How does a small helical protein grip a surface where oily side chains lie among charged and polar ones? Covering the oily parts is favorable, but any polar group stripped of water needs a new partner. That is the problem posed by this largely helical site on 2-oxo-4-hydroxy-4-carboxy-5-ureidoimidazoline decarboxylase from Dreissena polymorpha.

The target: MSQKLSIPEVNALGYEEFIDRFGGAVEHGRLVAAAAWSARPFLSASDLHFRFCEFLDQLSQAGKEAVLRMYPDLAGKLANSGGLTEESVREHKAAGLDSLSADEHRTLSELNEAYKTKFGFPFVICARENKKDAIIQGLKRRMENDVRTEAVTGVNEVKKICHLRLQDLAEDSTSKM

The starting minibinder, 63 residues with two helices: MSKKKKEEKEKYEDKSLREMILELYKIYEKPIKKAEDLEEFAEKMKAMIRDAKAFLRLFRRRR

The two are predicted to dock like this:
């Protein structure tokens, strides 16, 4: 496990090392990290997260959908975890997605496929904040949204995932030294 | 900043910009390839260009 960087240490990184370290905060997110890098020096861990979110918020509807398409399919990839990042695997395990019954797996898979058919992008939910029952209920509730609302809702979940992943990578310096 | 250092910074930024525009294309590649007609294709291309401009505004922001 890599040690967290303080914000002054993050601000001292060169462009390529910043991208390499932080590009995974959003799936395939080297572009998002590059946009955020331009806002250094970061004032705090919250400011770092805000700069990632800033670009995500400026994306067009199609851009938001395109970002969501980079995220793993929850139901379709549970048995084939080889295509998931270590962060995604850990997050799914914490939510209980590695311990589904056959019936639960079937239900999640069916809901997930219906969701993708309706919206054209995968269902994204911050798994670290939700257990399997909440994820299933979230699928059912969010199915009722229109496409524009759901793209925004999905990007909000990307922001939550991004926040937790950034917290694993960086921390505020204390006022000191 | 000397004239030579300013020119080197601009060249570095140009390379980084090209790399990031290619990253943008990677996220748009599937929607563009899946377009069913010319109108849908044009809509996806226009959206990608809009997002590229949004990126450029942020990436080139002075610090």
């Amino acid at each position: 496990m890599s040690q967290k960087l303080s914000i002054p240490e993050v601000n001292a990184l060169g462009y390529e090392e910043f991208i390499d370290r932080f590009g995974g905060a959003v799936e395939h997110g080297r572009l998002v990290a590059a946009a955020a890098w331009s806002a250094r020096p970061f004032l705090s861990a919250s400011d770092l997260h805000f700069r990632f979110c800033e670009f995500l918020d400026q994306l067009s509807q199609a851009g938001k959908e395109a970002v969501l398409r980079m995220y793993p399919d929850l139901a379709g990839k549970l048995a084939n975890s080889g295509g998931l990042t270590e962060e995604s695997v850990r997050e799914h395990k914490a939510a209980g997605l590695d311990s589904l019954s056959a019936d639960e797996h079937r239900t999640l898979s069916e809901l997930n496929e219906a969701y993708k058919t309706k919206f054209g992008f995968p269902f994204v939910i911050c798994a670290r904040e939700n257990k399997k029952d909440a994820i299933i209920q979230g699928l059912k509730r969010r199915m009722e949204n229109d496409v524009r609302t759901e793209a925004v809702t999905g990007v909000n979940e990307v922001k939550k995932i991004c926040h937790l992943r950034l917290q694993d990578l960086a921390e505020d310096s204390t006022s000191k030294m | 900043m000397s004239k030579k250092k300013k020119e080197e910074k601009e060249k570095y930024e140009d390379k980084s910009l090209r790399e990031m525009i290619l990253e943008l294309y990677k996220i748009y590649e599937k929607p563009i390839k899946k377009a069913e007609d010319l109108e849908e294709f044009a809509e996806k291309m226009k959206a990608m260009i809009r997002d590229a401009k949004a990126f450029l505004r942020l990436f080139r922001r002075r610090r």

Every structure here is predicted, and every verdict on binding is computed from those models rather than measured. Each variant is built from and compared with the baseline, the best design so far.

## Variant 1: Positions 28, 47 and 54

What does Y28H+A47M+A54I do? Binder Y28 hydrogen-bonds to target S60 and the G63 backbone, while both alanines only graze the target.

Result: The swaps are predicted to destabilize the complex greatly, and no reliable pose emerges. Lost hydrogen bonds or added bulk could be responsible, but we cannot separate them.

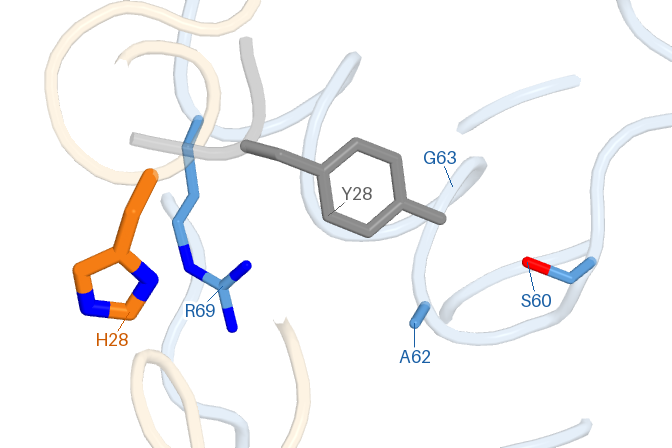
Y28H overlaid on the earlier pose near target S60, A62, G63 and R69, with the old side chain gray, the new one orange and target residues blue. Throughout, dashed lines are the polar contacts of just the one model drawn; the text follows the consensus of the predictions, so the two can differ.

## Variant 2: Positions 24, 47 and 59

Binder L24 rests on target L31, binder A47 skims target S60 and A62, and binder F59 meets target Y15. How does L24A+A47I+F59W fare?

Result: The modelled interaction gets much weaker, leaving the binder's placement uncertain. Shrinking one side chain while enlarging two may spoil the fit.

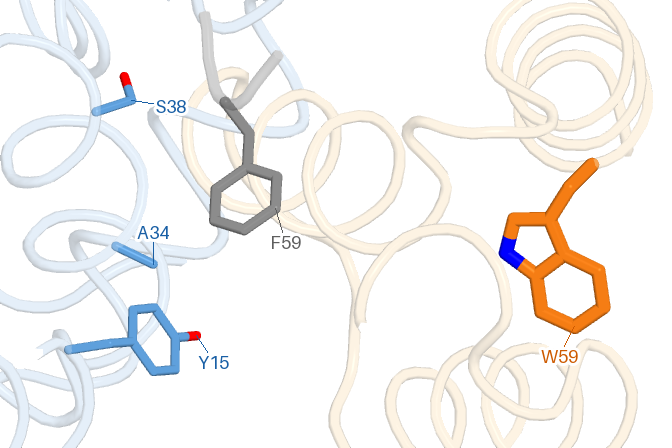
F59W overlaid on the earlier pose near target Y15, A34 and S38.

## Variant 3: Positions 12, 36 and 63

Does Y12R+E36K+R63H matter? Of these binder residues only Y12 has a steady partner, target Y15.

Result: Predicted affinity is about the same, and the baseline stays. None of the new residues holds a contact, so the ring at 12 seems dispensable in this setting.

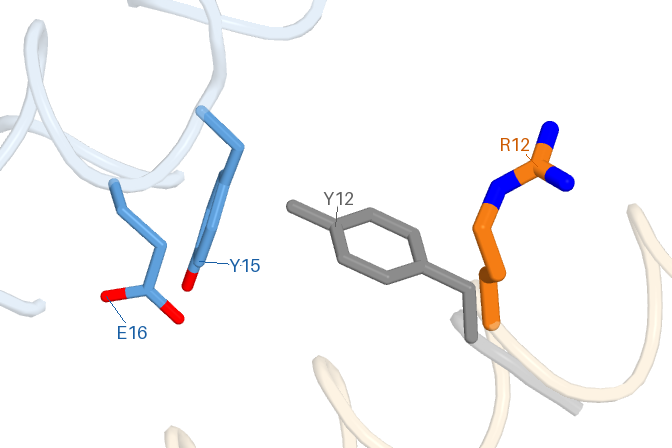
Y12R beside target Y15 and E16.

## Variant 4: Positions 17, 54 and 60

Binder A54 just reaches target F55 and Q58, while binder L17 and R60 have no lasting contact. What follows from L17A+A54L+R60L?

Result: This set is expected to enhance affinity, and all three swaps enter the baseline. Binder L54 now lies against target F55, Q58 and L59. As the only new residue touching the target, it probably contributes by filling space that alanine leaves open, though it is not tested alone.

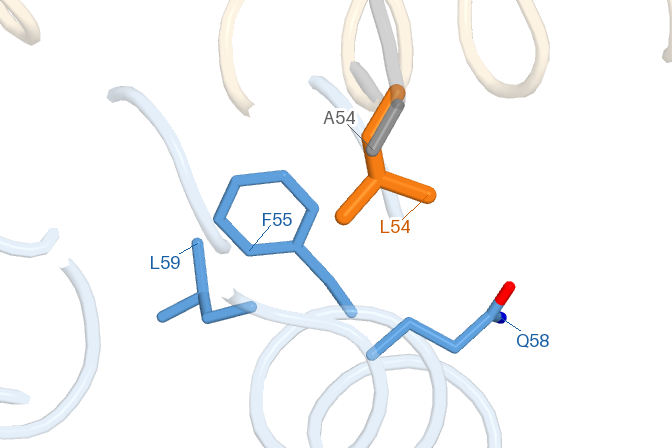
A54L with target F55, Q58 and L59.

## Variant 5: Positions 20, 28 and 54

Binder M20 spans target R30, L31 and A34, binder Y28 bonds to target S60 and G63, and binder L54 covers target F55. What about M20V+Y28Q+L54T?

Result: It is expected to hurt badly, and no dependable pose remains. All three side chains shrink and two become more polar, which plausibly buries less oily surface.

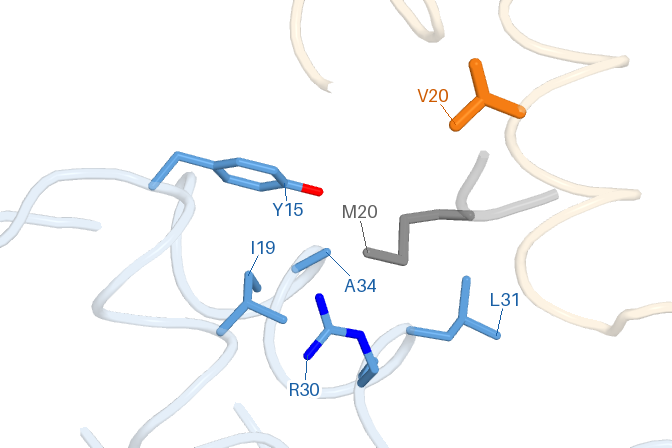
M20V overlaid on the earlier pose near target R30, L31 and A34.

## Variant 6: Positions 55, 59 and 63

Binder F55 sits among target L31, A34, A35 and F55; binder F59 touches target Y15 and A34; binder R63 is free. How does the site receive F55R+F59Y+R63E?

Result: A large loss of affinity is predicted, with no trustworthy pose. The likeliest cause is arginine at 55, which would push a charge into a nonpolar patch.

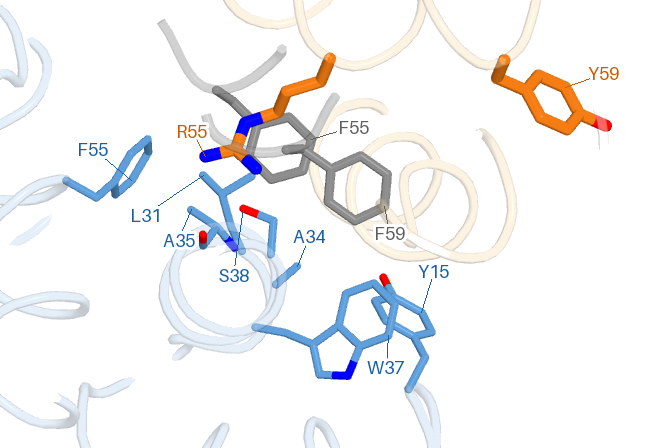
F55R and F59Y overlaid on the earlier pose near target Y15, L31, A34 and F55.

## Variant 7: Positions 37, 48 and 59

What would you expect of D37S+M48L+F59Y? Binder F59 leans on target Y15 and A34, and the other two lack steady contacts.

Result: The trio is predicted to stabilize the complex and is carried forward. Binder Y59 keeps the same partners, while hydrogen bonds appear from binder S16 to target Y15 and from binder R62 to the target R40 backbone. A subtle repositioning may explain this; no single swap can be credited.

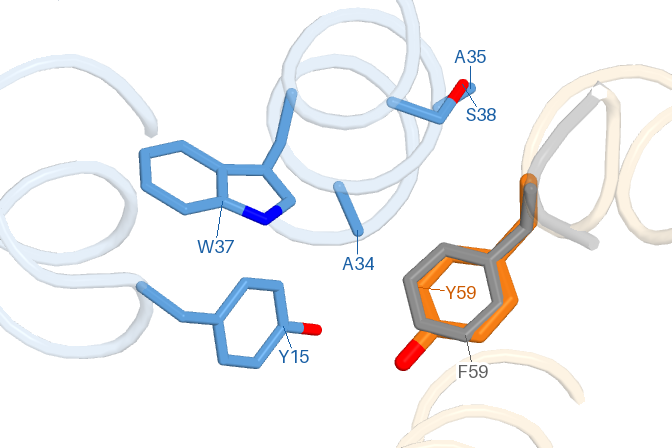
F59Y among target Y15, A34, A35, W37 and S38.

## Variant 8: Positions 50, 54 and 62

Binder R50 hydrogen-bonds to the target backbone at Q58, as binder R62 does at S38 and R40. Binder L54 covers target F55, Q58 and L59. Where does R50Q+L54Q+R62D lead?

Result: The modelled interaction gets far weaker. Both glutamines merely brush the target, and binder D62 lets go. Losing backbone bonds and nonpolar packing together is the probable cost.

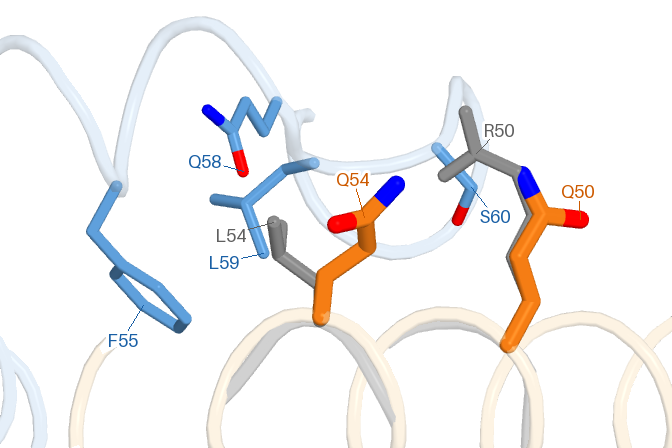
L54Q and R50Q with target F55, Q58, L59 and S60.

## Variant 9: Positions 20, 28 and 50

Binder M20 lies across target R30, L31 and A34, while binder Y28 and R50 hydrogen-bond around target S60. What happens with M20I+Y28I+R50K?

Result: The swaps are expected to reduce affinity sharply, and the binder finds no convincing position. Isoleucine branches near the backbone and may lack the reach of the residues it replaces.

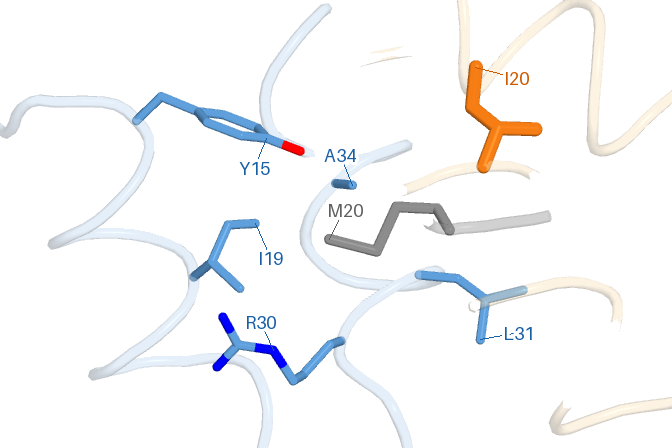
M20I overlaid on the earlier pose near target R30, L31 and A34.

## Variant 10: Positions 20, 50 and 61

And M20F+R50T+R61G? Binder M20 contacts target R30, L31 and A34, binder R50 bonds to target Q58, and binder R61 forms a salt bridge with target E54 plus hydrogen bonds to target A35 and S38.

Result: The complex is predicted to be strongly destabilized. Binder F20 keeps methionine's partners, but T50 and G61 lose nearly everything, which points toward the missing arginines.

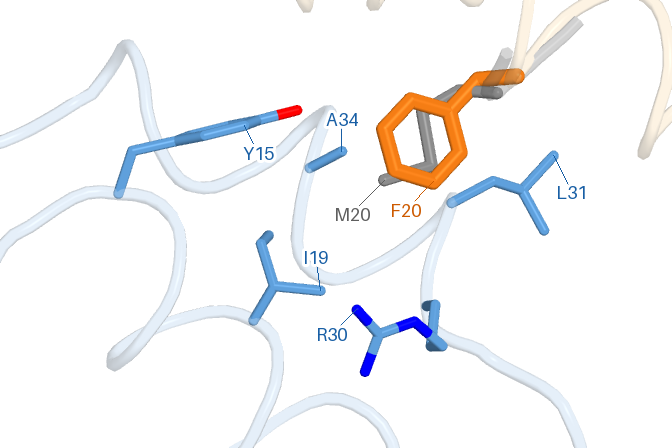
M20F among target Y15, I19, R30, L31 and A34.

## Variant 11: Positions 28, 51 and 55

Binder Y28 and D51 both hydrogen-bond to target S60, and binder F55 occupies the patch around target A34. How does Y28R+D51E+F55N compare?

Result: It is expected to hurt greatly, with no credible pose to inspect. Asparagine probably covers that oily patch poorly, and the longer glutamate may misplace its carboxylate.

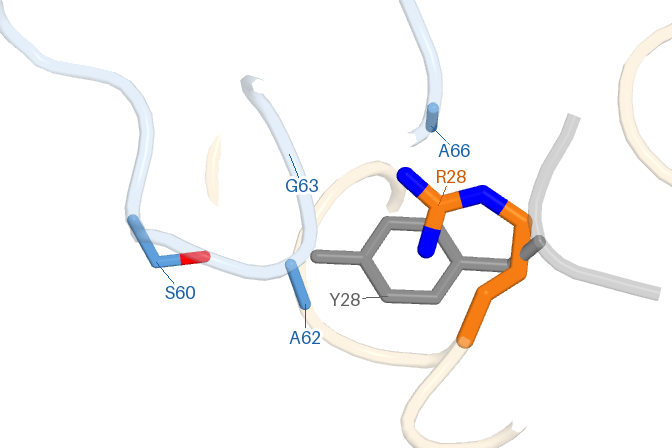
Y28R near target S60, A62, G63 and A66.

## Variant 12: Positions 12, 59 and 61

Binder Y12 and Y59 both touch target Y15, and binder R61 pairs with target E54. What does Y12M+Y59G+R61H bring?

Result: Much weaker binding is predicted. Binder M12 and H61 disengage, and G59 offers only a backbone hydrogen bond to target S38. Binder R62 takes over the salt bridge, apparently without making up for the other losses.

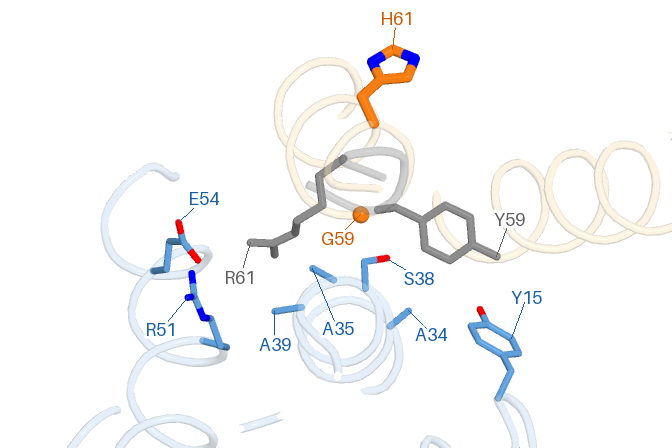
R61H and Y59G with target Y15, A34, S38, R51 and E54.

## Variant 13: Positions 16, 24 and 54

What is your guess for S16L+L24R+L54F? Binder S16 bonds to target Y15, binder L24 touches target L31, and binder L54 meets target F55, Q58 and L59.

Result: The modelled interaction weakens drastically, and the pose becomes unreliable. A charge beside target L31 or an ill-fitting ring at 54 could each contribute.

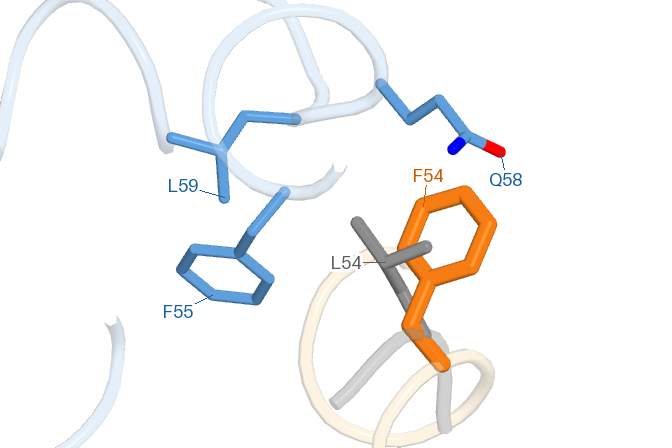
L54F overlaid on the earlier pose near target F55, Q58 and L59.

## Variant 14: Positions 12, 54 and 62

Binder Y12 hydrogen-bonds to target E16, binder L54 reaches target F55, Q58 and L59, and binder R62 holds the target backbone. How does Y12F+L54I+R62I do?

Result: It is expected to reduce affinity. The hydrogen bonds from 12 and 62 vanish, and binder I54 misses target L59. Since isoleucine and leucine are isomers, that missing contact suggests shape matters here.

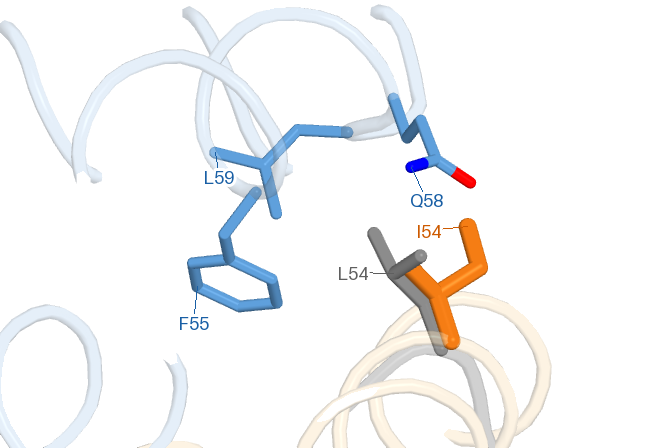
L54I beside target F55, Q58 and L59.

## Variant 15: Positions 24, 47 and 54

Binder L24 contacts target L31, binder A47 grazes target S60 and A62, and binder L54 extends to target L59. What comes of L24F+A47F+L54I?

Result: Severe destabilization is predicted. Both new rings gain contacts, yet binder I54 again misses target L59, and binder Y28 loses its bond to target S60. The added bulk may shift the helices out of their earlier fit.

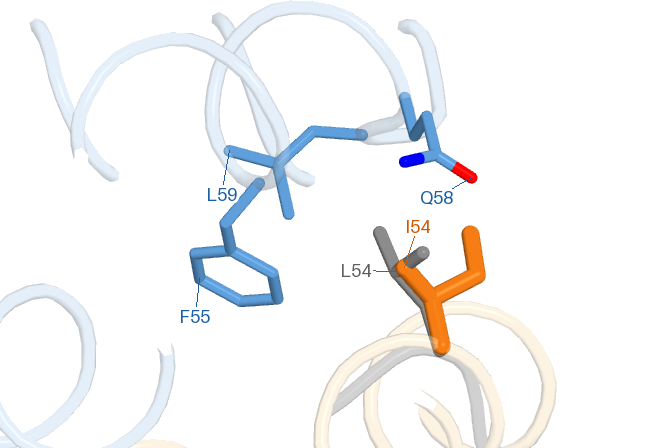
L54I with target F55, Q58 and L59.

## Variant 16: Positions 51, 59 and 62

Binder D51 bonds to both the side chain and backbone of target S60, binder Y59 rests on target Y15 and A34, and binder R62 bonds to target S38 and R40. What of D51L+Y59V+R62Q?

Result: The modelled interaction is far weaker, with no settled pose. Leucine cannot make aspartate's hydrogen bonds and valine covers less than a ring, so either may be at fault.

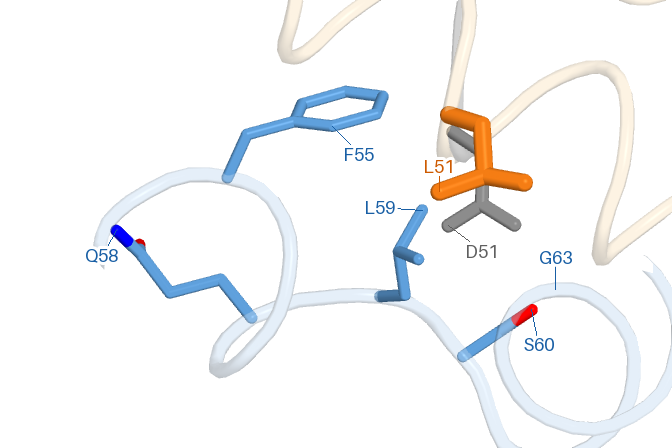
D51L overlaid on the earlier pose near target Q58, L59, S60 and G63.

## Variant 17: Positions 28, 34 and 44

Binder Y28 hydrogen-bonds to target S60 and G63, while binder K34 and K44 have no regular partner. Which way does Y28H+K34N+K44L go?

Result: The modelled interaction gets stronger, and all three swaps join the baseline. Binder H28 gives up those bonds and nestles against target A62 and A66, L44 of the binder brushes target A62, and binder I27 and P31 engage target R69. The smaller ring may let this end of the helix settle closer. Y28H also appears in variant 1, so its effect cannot be judged apart from its company.

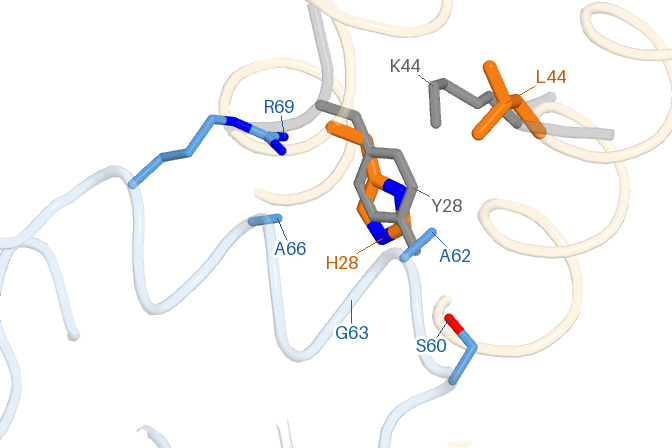
Y28H and K44L near target S60, A62, G63, A66 and R69.

## Variant 18: Positions 16, 28 and 59

Binder S16 and Y59 both contact target Y15, and binder H28 lies on target A62 and A66. What does S16M+H28W+Y59S change?

Result: It is expected to reduce affinity greatly. Binder M16 gains target W37, but S59 of the binder loses the ring's packing, and the contacts with target R69 disappear. Tryptophan, now on target A62 and G63, may prop the helix away.

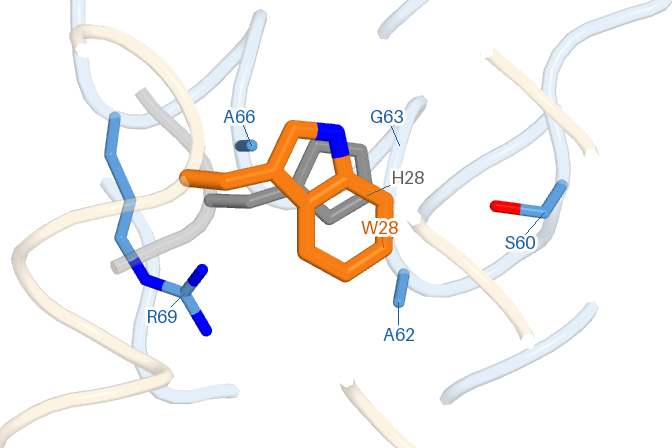
H28W near target S60, A62, G63, A66 and R69.

## Variant 19: Positions 50, 54 and 55

Binder R50 bonds to the target Q58 backbone, while binder L54 and F55 both press on target F55. How does R50H+L54F+F55M turn out?

Result: The swaps are predicted to destabilize the complex heavily. Histidine loses the backbone bond, phenylalanine misses target L59, and methionine reaches target L31 but leaves target A34 and A35. Being hydrophobic seems insufficient without a matching shape.

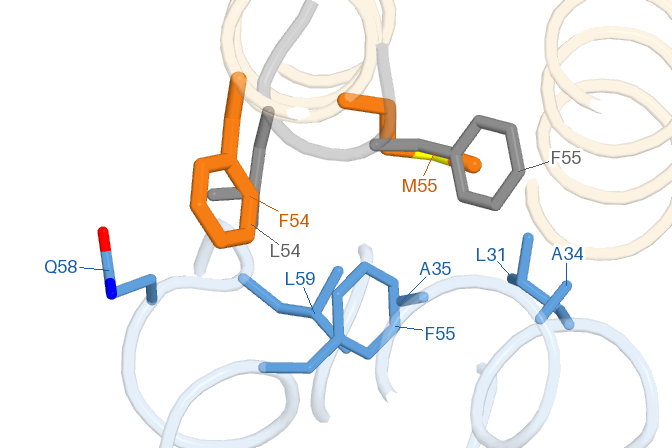
F55M and L54F with target L31, A34, A35, F55, Q58 and L59.

## What does this target want?

The best design is variant 17, predicted to bind far more strongly than the start. It carries L17A+Y28H+K34N+D37S+K44L+M48L+A54L+F59Y+R60L.

Its sequence: MSKKKKEEKEKYEDKSAREMILELYKIHEKPIKNAESLEEFAELMKALIRDAKLFLRLYLRRR

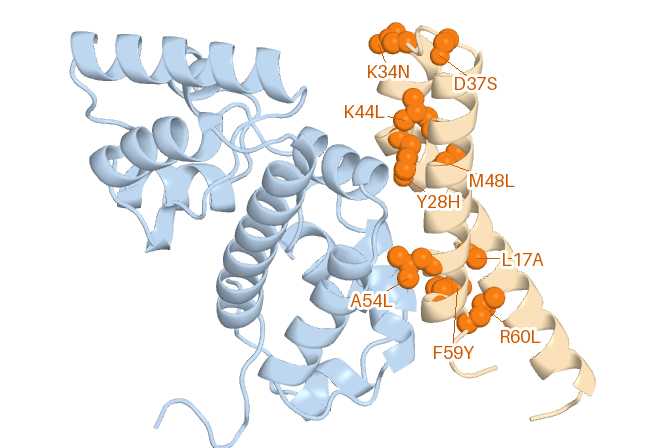
The final complex, with the target pale blue, the binder pale orange and side chains that differ from the start as orange spheres.

Because swaps always come in threes, preferences at single positions are inferences. The predictions favor a closely fitted nonpolar center: binder L54 against target F55 and L59, binder F55 over target A34 and A35, binder M20 across target R30 and L31, and a tyrosine or phenylalanine at 59 beside target Y15. Binder I27 and L58 add packing but are never varied.

Around that center, they favor polar side chains that reach the target backbone: binder D51 at target S60, and arginines at 50, 61 and 62, with the one at 61 also pairing with target E54. At 28, histidine suits the final setting, where the neighboring helix residues meet target R69.

The predictions disfavor charged or polar residues at 54 and 55, small side chains at 59, removal of the backbone-binding arginines, and extra bulk that gains new contacts at the expense of existing ones.